Student: The target is the ribonuclease P protein component from Bacillales.

Target sequence: MKKEHRLRKNEDFQTVFKHGKSVANRQFVVYTFDRNDQDPSRFGLSISKKIGNAVTRNRIKRLVKEVIRHQLDHLPLGQDVVIIARKPVATMDFHDVNKSIHHVFRVAGLMNRNVRQSRS

Starting binder: MSREELIKKGKKLLKKIKKEVKGKSKELKEKFDEAEKAFLNYVEAKFAGKPKKADDEAVGAILRFLDAVDDDEWHIVDLMMKVGEVLKELRKQ

Predicted structure:
Amino acid sequence: MKKEHRLRKNEDFQTVFKHGKSVANRQFVVYTFDRNDQDPSRFGLSISKKIGNAVTRNRIKRLVKEVIRHQLDHLPLGQDVVIIARKPVATMDFHDVNKSIHHVFRVAGLMNRNVRQSRS
Amino acid sequence: MSREELIKKGKKLLKKIKKEVKGKSKELKEKFDEAEKAFLNYVEAKFAGKPKKADDEAVGAILRFLDAVDDDEWHIVDLMMKVGEVLKELRKQ
């Protein structure tokens, strides 16, 4: 996932948690904050230690990043998004993670926008 | 909604969650107690004009509580997220 799509600063995470809206499904809790601008959307990941050891958590982190990369074309601009993986994610493969992320992004209202973030 | 109404709504939600965590794991109960205390500390600090530290602690306490909720107790997650919405509205006051 490219640097322009990474949510990195602690201050920016705090803004999302304090001022964003939250939605969830069984696998993920998602906070979204609308920056109200046209810059690329940014994503931060939080992987619960309850998911497993460091090897397992790193595998899940890679899967979620790859899923987000594949879904970027369907997502709006100007969003800061924090994705928190819950325990059931520990045993999921790419297809399961992709389906679940797509679902929770729809619940968050991210999939109903006319603006796309794709670049040719 | 007024400040007083928001505080009352938050306390009512916390009372509901307290009932739901009764008899659940020790960890869940402990994380609930931390989140409840953090909410009340935020309210006090907000009205004392120095909310930032208490706000940061409330964010952390809620996230740690959400992490402690078991998969089959999904409705508890929804209730605590509503407490988060109350905090969001209180920040605007």

Tutor: All the structures and outcomes here are computed predictions, not laboratory measurements.

Student: With the starting binder as the reference, what does D71→W do?

Tutor: Predicted affinity decreases sharply. D71, in a binder loop, rests against target P88, but the mutant has no reliable bound pose. Tryptophan may be too bulky there.

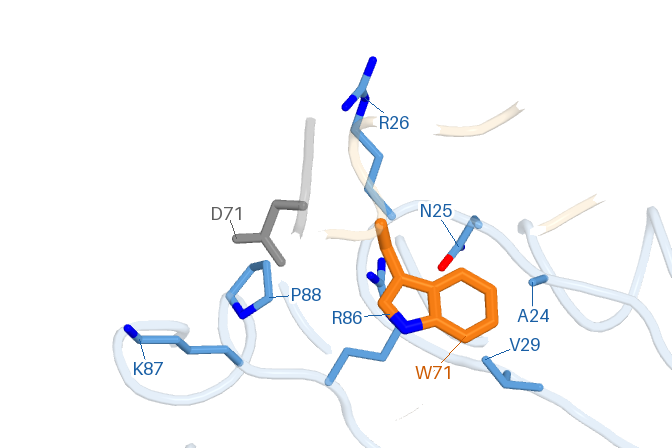
D71→W overlaid on the reference pose near target R26, R86 and P88, with the old side chain gray, the new one orange and target residues blue. Dashes in these pictures mark polar contacts in a single prediction; the text goes by what most predictions agree on, which may be fewer bonds.

Student: What about D67→E, in binder helix 3?

Tutor: It is predicted to be strongly deleterious. D67 hydrogen-bonds to target S48, and with glutamate no convincing complex emerges. The charge is the same, so the extra methylene may spoil the geometry.

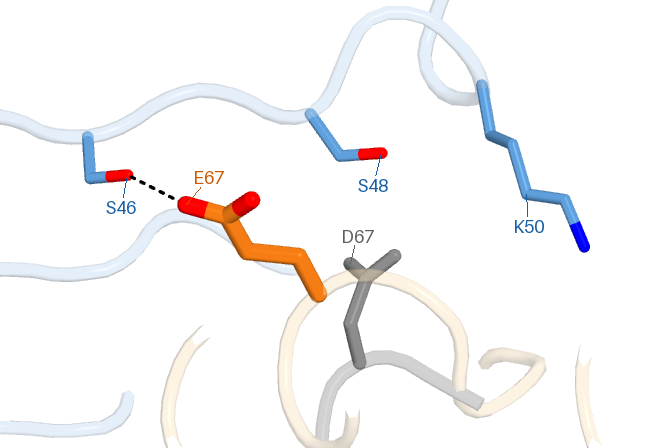
D67→E beside target S46, S48 and K50.

Student: And D56→N with E85→D?

Tutor: Predicted affinity decreases. In binder helix 3, the salt bridge from D56 to target K18 becomes a hydrogen bond. In helix 4, residue 85 only grazes the target before and after. Losing the charge pair is a plausible cause, though neither substitution is tested alone.

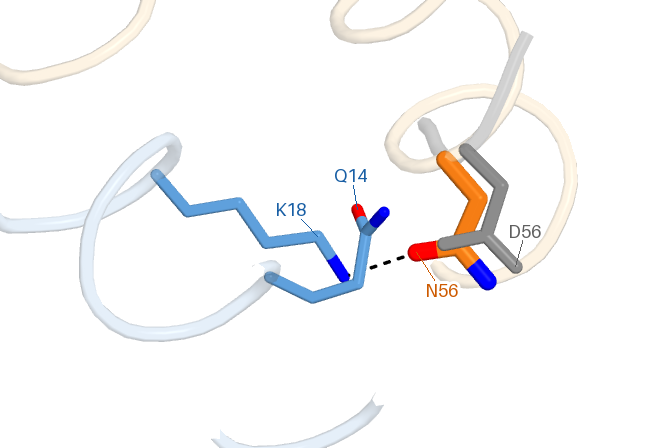
D56→N with target Q14 and K18.

Student: How does K88→A fare, in binder helix 4?

Tutor: By the model, it is much less likely to bind. K88 lies against target H19, while the mutant's placement is uncertain. Alanine is probably too short to keep that contact.

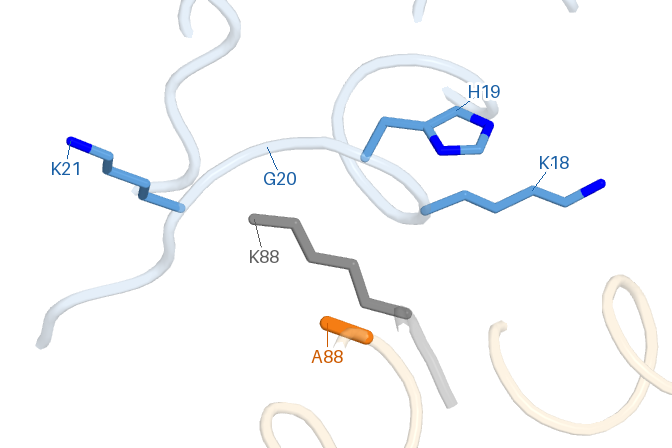
K88→A near target K18, H19 and G20.

Student: What happens with V59→H and D71→I together?

Tutor: They are predicted to destabilize the complex greatly. V59 in binder helix 3 sits against target F17 and K18, and D71 against target P88. The mutant lacks a dependable pose, and the two effects cannot be separated.

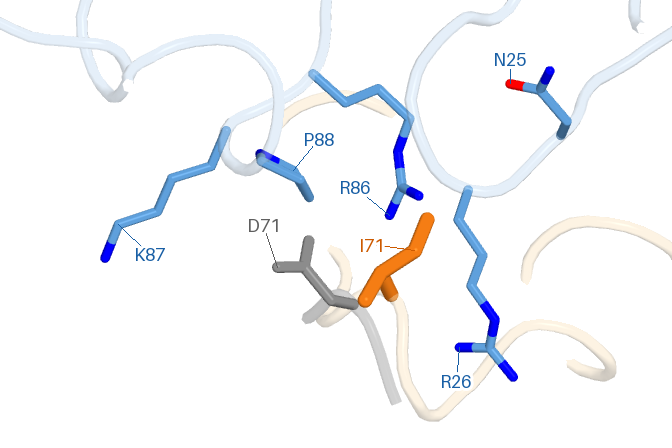
D71→I overlaid on the reference pose near target R26, R86 and P88.

Student: And L63→V, in binder helix 3?

Tutor: Predicted affinity falls steeply. L63 nestles against target F17 and Y31, and the mutant cannot be placed with confidence. Valine is also hydrophobic, but it may not reach those rings, and its branching suits a helix less well.

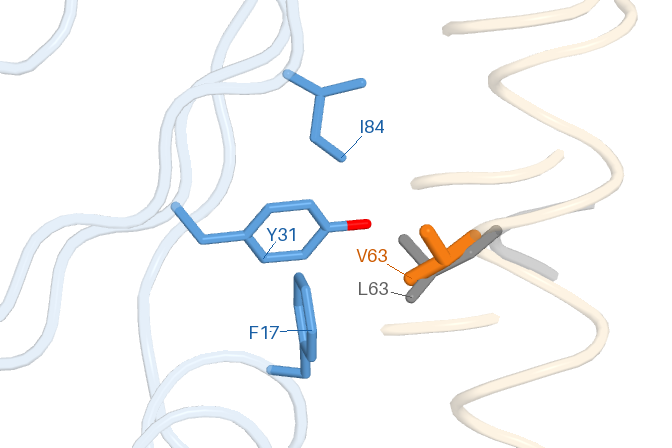
L63→V with target F17, Y31 and I84.

Student: What does W74→F do, in binder helix 4?

Tutor: Predicted affinity increases greatly, and this mutant becomes the reference. W74 only brushes target R26 and R86, whereas F74 fits against both, plus target A24 and N25. Binder D71 also gains a salt bridge to target R26. The smaller ring seems to settle where the indole cannot.

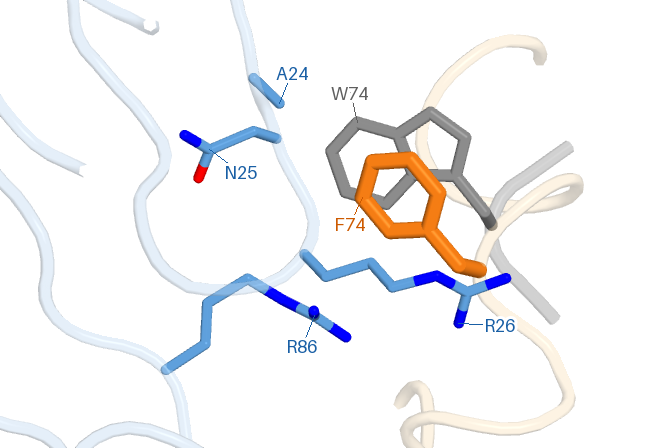
W74→F among target A24, N25, R26 and R86.

Student: What about R91→Q, in the same helix?

Tutor: It is predicted to be highly deleterious. R91 leans on target K18 and hydrogen-bonds to its backbone, while the mutant has no trustworthy pose. Glutamine can donate hydrogen bonds too, but may lack the reach.

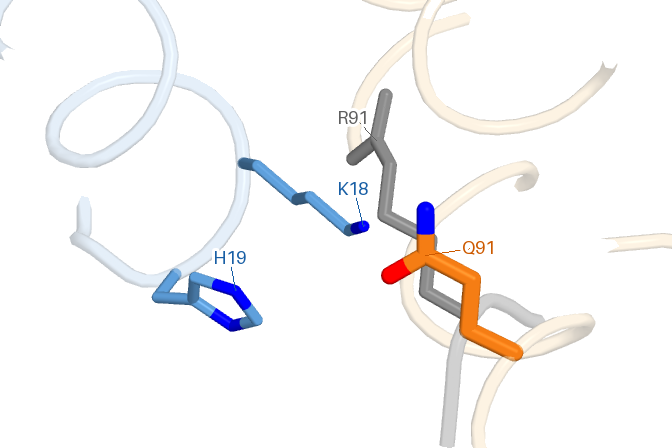
R91→Q beside target K18 and H19.

Student: And V77→L, also in helix 4?

Tutor: It is predicted to be beneficial, and joins F74 in the reference. V77 skims target A24 and R86, whereas L77 packs against R86, presumably thanks to its greater length. Binder D70 gains a backbone hydrogen bond with that arginine, although F74 stops packing against it.

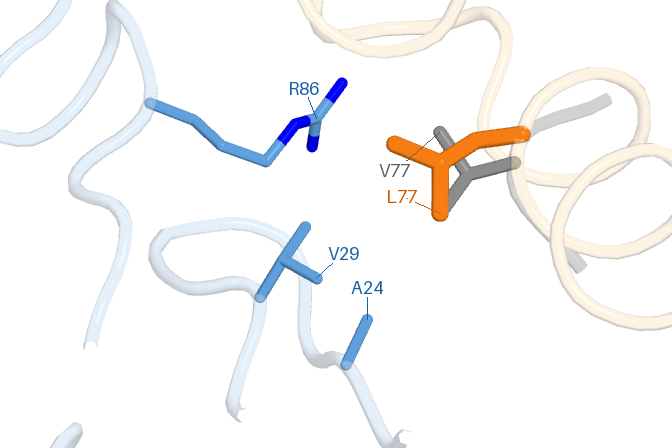
V77→L with target A24, V29 and R86.

Student: How does K12→A compare, in binder helix 1?

Tutor: It is predicted to be neutral and is not kept. Neither side chain makes lasting contact with the target.

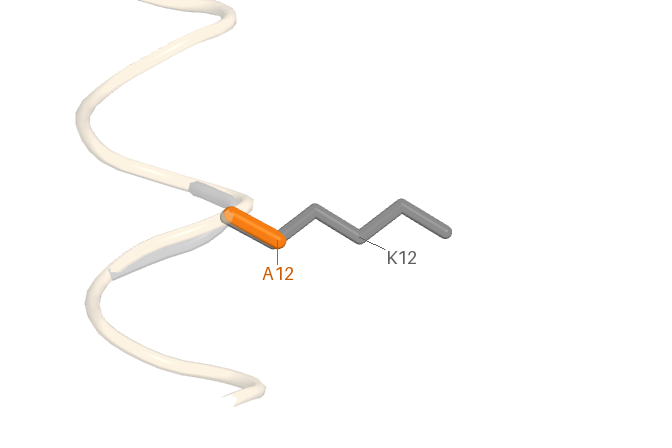
K12→A, with no target residue near enough to draw.

Student: What does D71→P do in the binder loop?

Tutor: Predicted affinity is about unchanged, so D71 stays. Proline still meets target P88 but gives up a backbone hydrogen bond with target R26. Binder D70, M81 and E85 lose contacts with target R86, V29 and S22, respectively. A new salt bridge from binder D72 to target R26 may compensate.

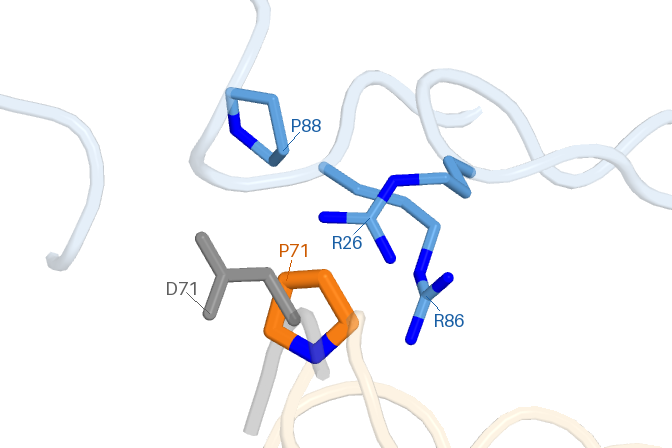
D71→P near target R26, R86 and P88.

Student: And D71→S combined with K88→H?

Tutor: That mutant is far less likely to bind, by the model. S71 keeps touching target P88 but loses the backbone hydrogen bond with target R26. H88 stays against target H19 and adds a hydrogen bond to the backbone of target K18. Elsewhere, binder D67 stops packing against target K50, and binder E85 loses its bond to target S22. The losses may outweigh the gain, but neither substitution can be singled out.

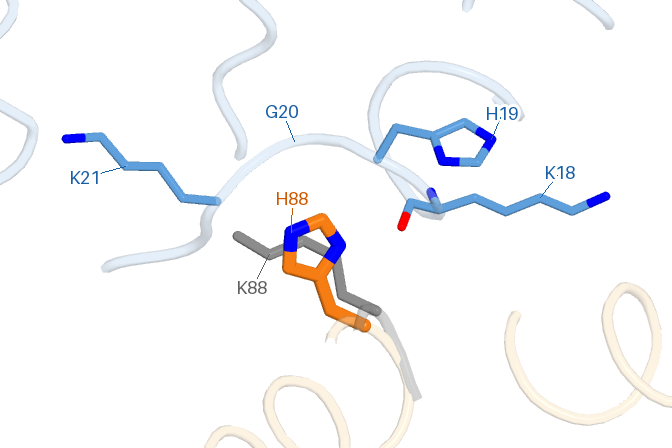
K88→H beside target K18, H19 and G20.

Student: What about L63→A with R91→K?

Tutor: A large decrease in affinity is predicted. In the reference, L63 touches target F17 and Y31, while R91 engages target K18 and H19. The mutant has no clear pose. Alanine removes hydrophobic bulk and lysine lacks arginine's guanidinium group, so either could matter.

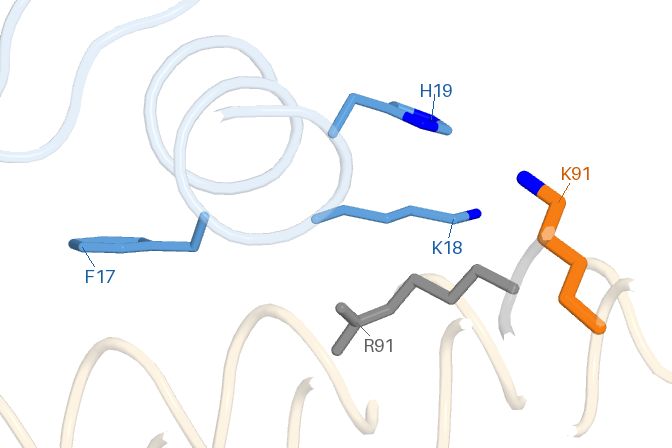
R91→K with target F17, K18 and H19.

Student: How does K88→Y fare?

Tutor: It is predicted to destabilize the complex severely. Lysine's contact with target H19 gives way to an uncertain pose. Since alanine also fares poorly, the position may need lysine's flexible reach or its charge.

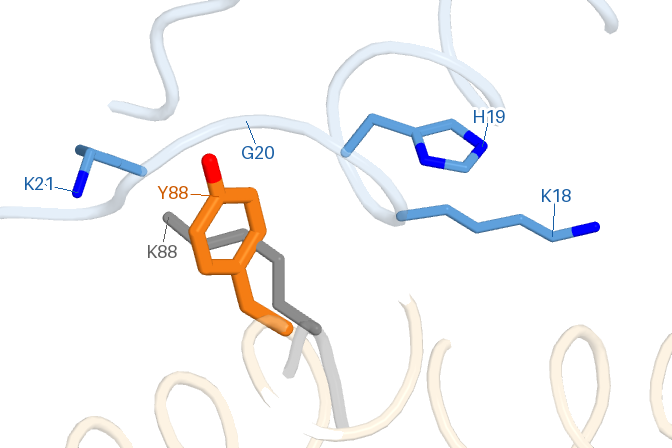
K88→Y near target H19, G20 and K21.

Student: And E44→K, in binder helix 2?

Tutor: Predicted affinity hardly moves, and the reference stands. Neither residue steadily touches the target, which probably explains why reversing the charge is tolerated.

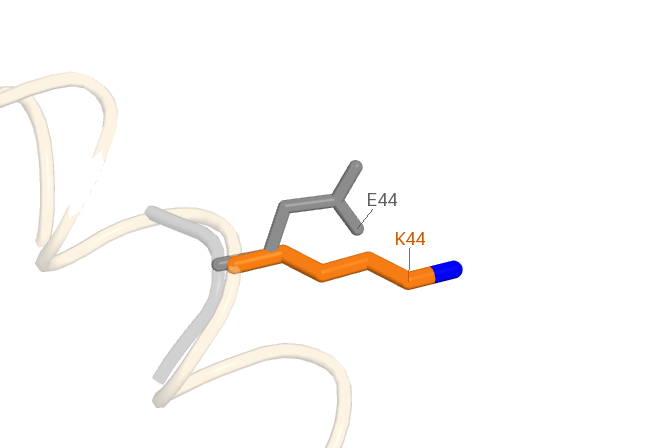
E44→K, with no target residue within drawing range.

Student: What happens with D67→A and E85→S?

Tutor: The pair is predicted to be strongly deleterious. D67 hydrogen-bonds to target S48 and lies against target K50, whereas A67 merely grazes that lysine. S85 loses the hydrogen bond from E85 to target S22. Either lost polar contact could contribute.

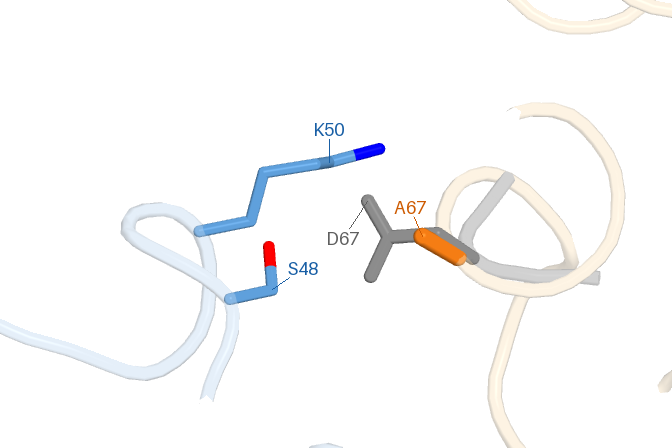
D67→A beside target S48 and K50.

Student: What about D72→Q with D78→L?

Tutor: Predicted affinity increases, and both enter the reference. In the binder loop, Q72 loses the faint contact D72 has with target R26. In helix 4, L78 just reaches target A24, where D78 has no steady contact. Binder D70 also loses its backbone hydrogen bond with target R86. These contacts do not explain the gain.

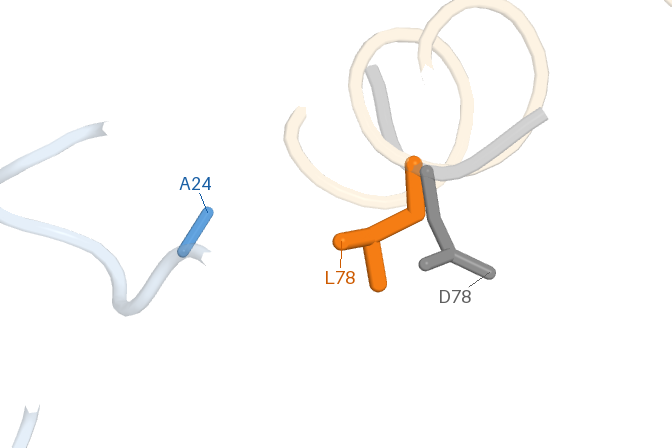
D78→L next to target A24.

Student: Which design is best overall?

Tutor: The one carrying D72→Q, W74→F, V77→L and D78→L, whose predicted affinity is far above the starting binder's.

Its sequence: MSREELIKKGKKLLKKIKKEVKGKSKELKEKFDEAEKAFLNYVEAKFAGKPKKADDEAVGAILRFLDAVDDQEFHILLLMMKVGEVLKELRKQ

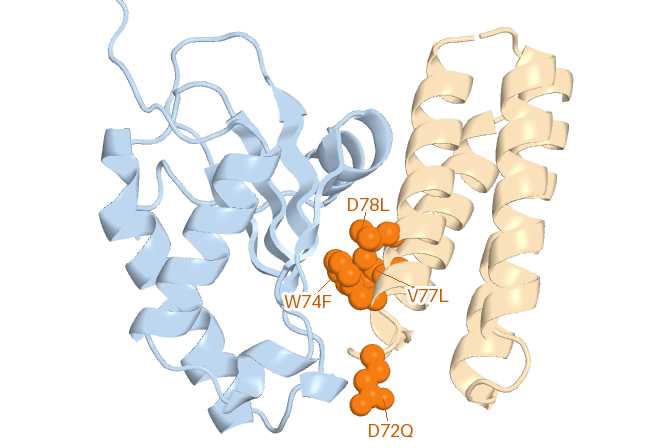
The whole final complex, with the target pale blue, the binder pale orange and side chains that differ from the start as orange spheres.

Student: So what does this target want from a binder?

Tutor: The predictions favor an interface carried mainly by binder helices 3 and 4. On helix 3, they favor hydrophobic V59 and L63 against target F17, with L63 also reaching target Y31. Acidic residues flank that patch: binder D55 and D56 pair with target K18, and binder D67 bonds to target S48. From helix 2, E27 pairs with target K50.

On helix 4, they favor phenylalanine at 74 against target A24, N25 and R26, and leucine at 77 against target V29 and R86. Binder M81 covers the target strand from S22 to A24, and binder E85 hydrogen-bonds to target S22. The long, basic K88 and R91 suit the target stretch from K18 to G20. Binder E27, D55 and M81 are never varied, so their roles rest on modelled contacts alone.

The predictions argue against tryptophan at binder 71 or 74, and alanine or tyrosine at 88. They also disfavor L63→V, D67→E and R91→Q, which suggests that side-chain length and shape matter here even when polarity is broadly preserved.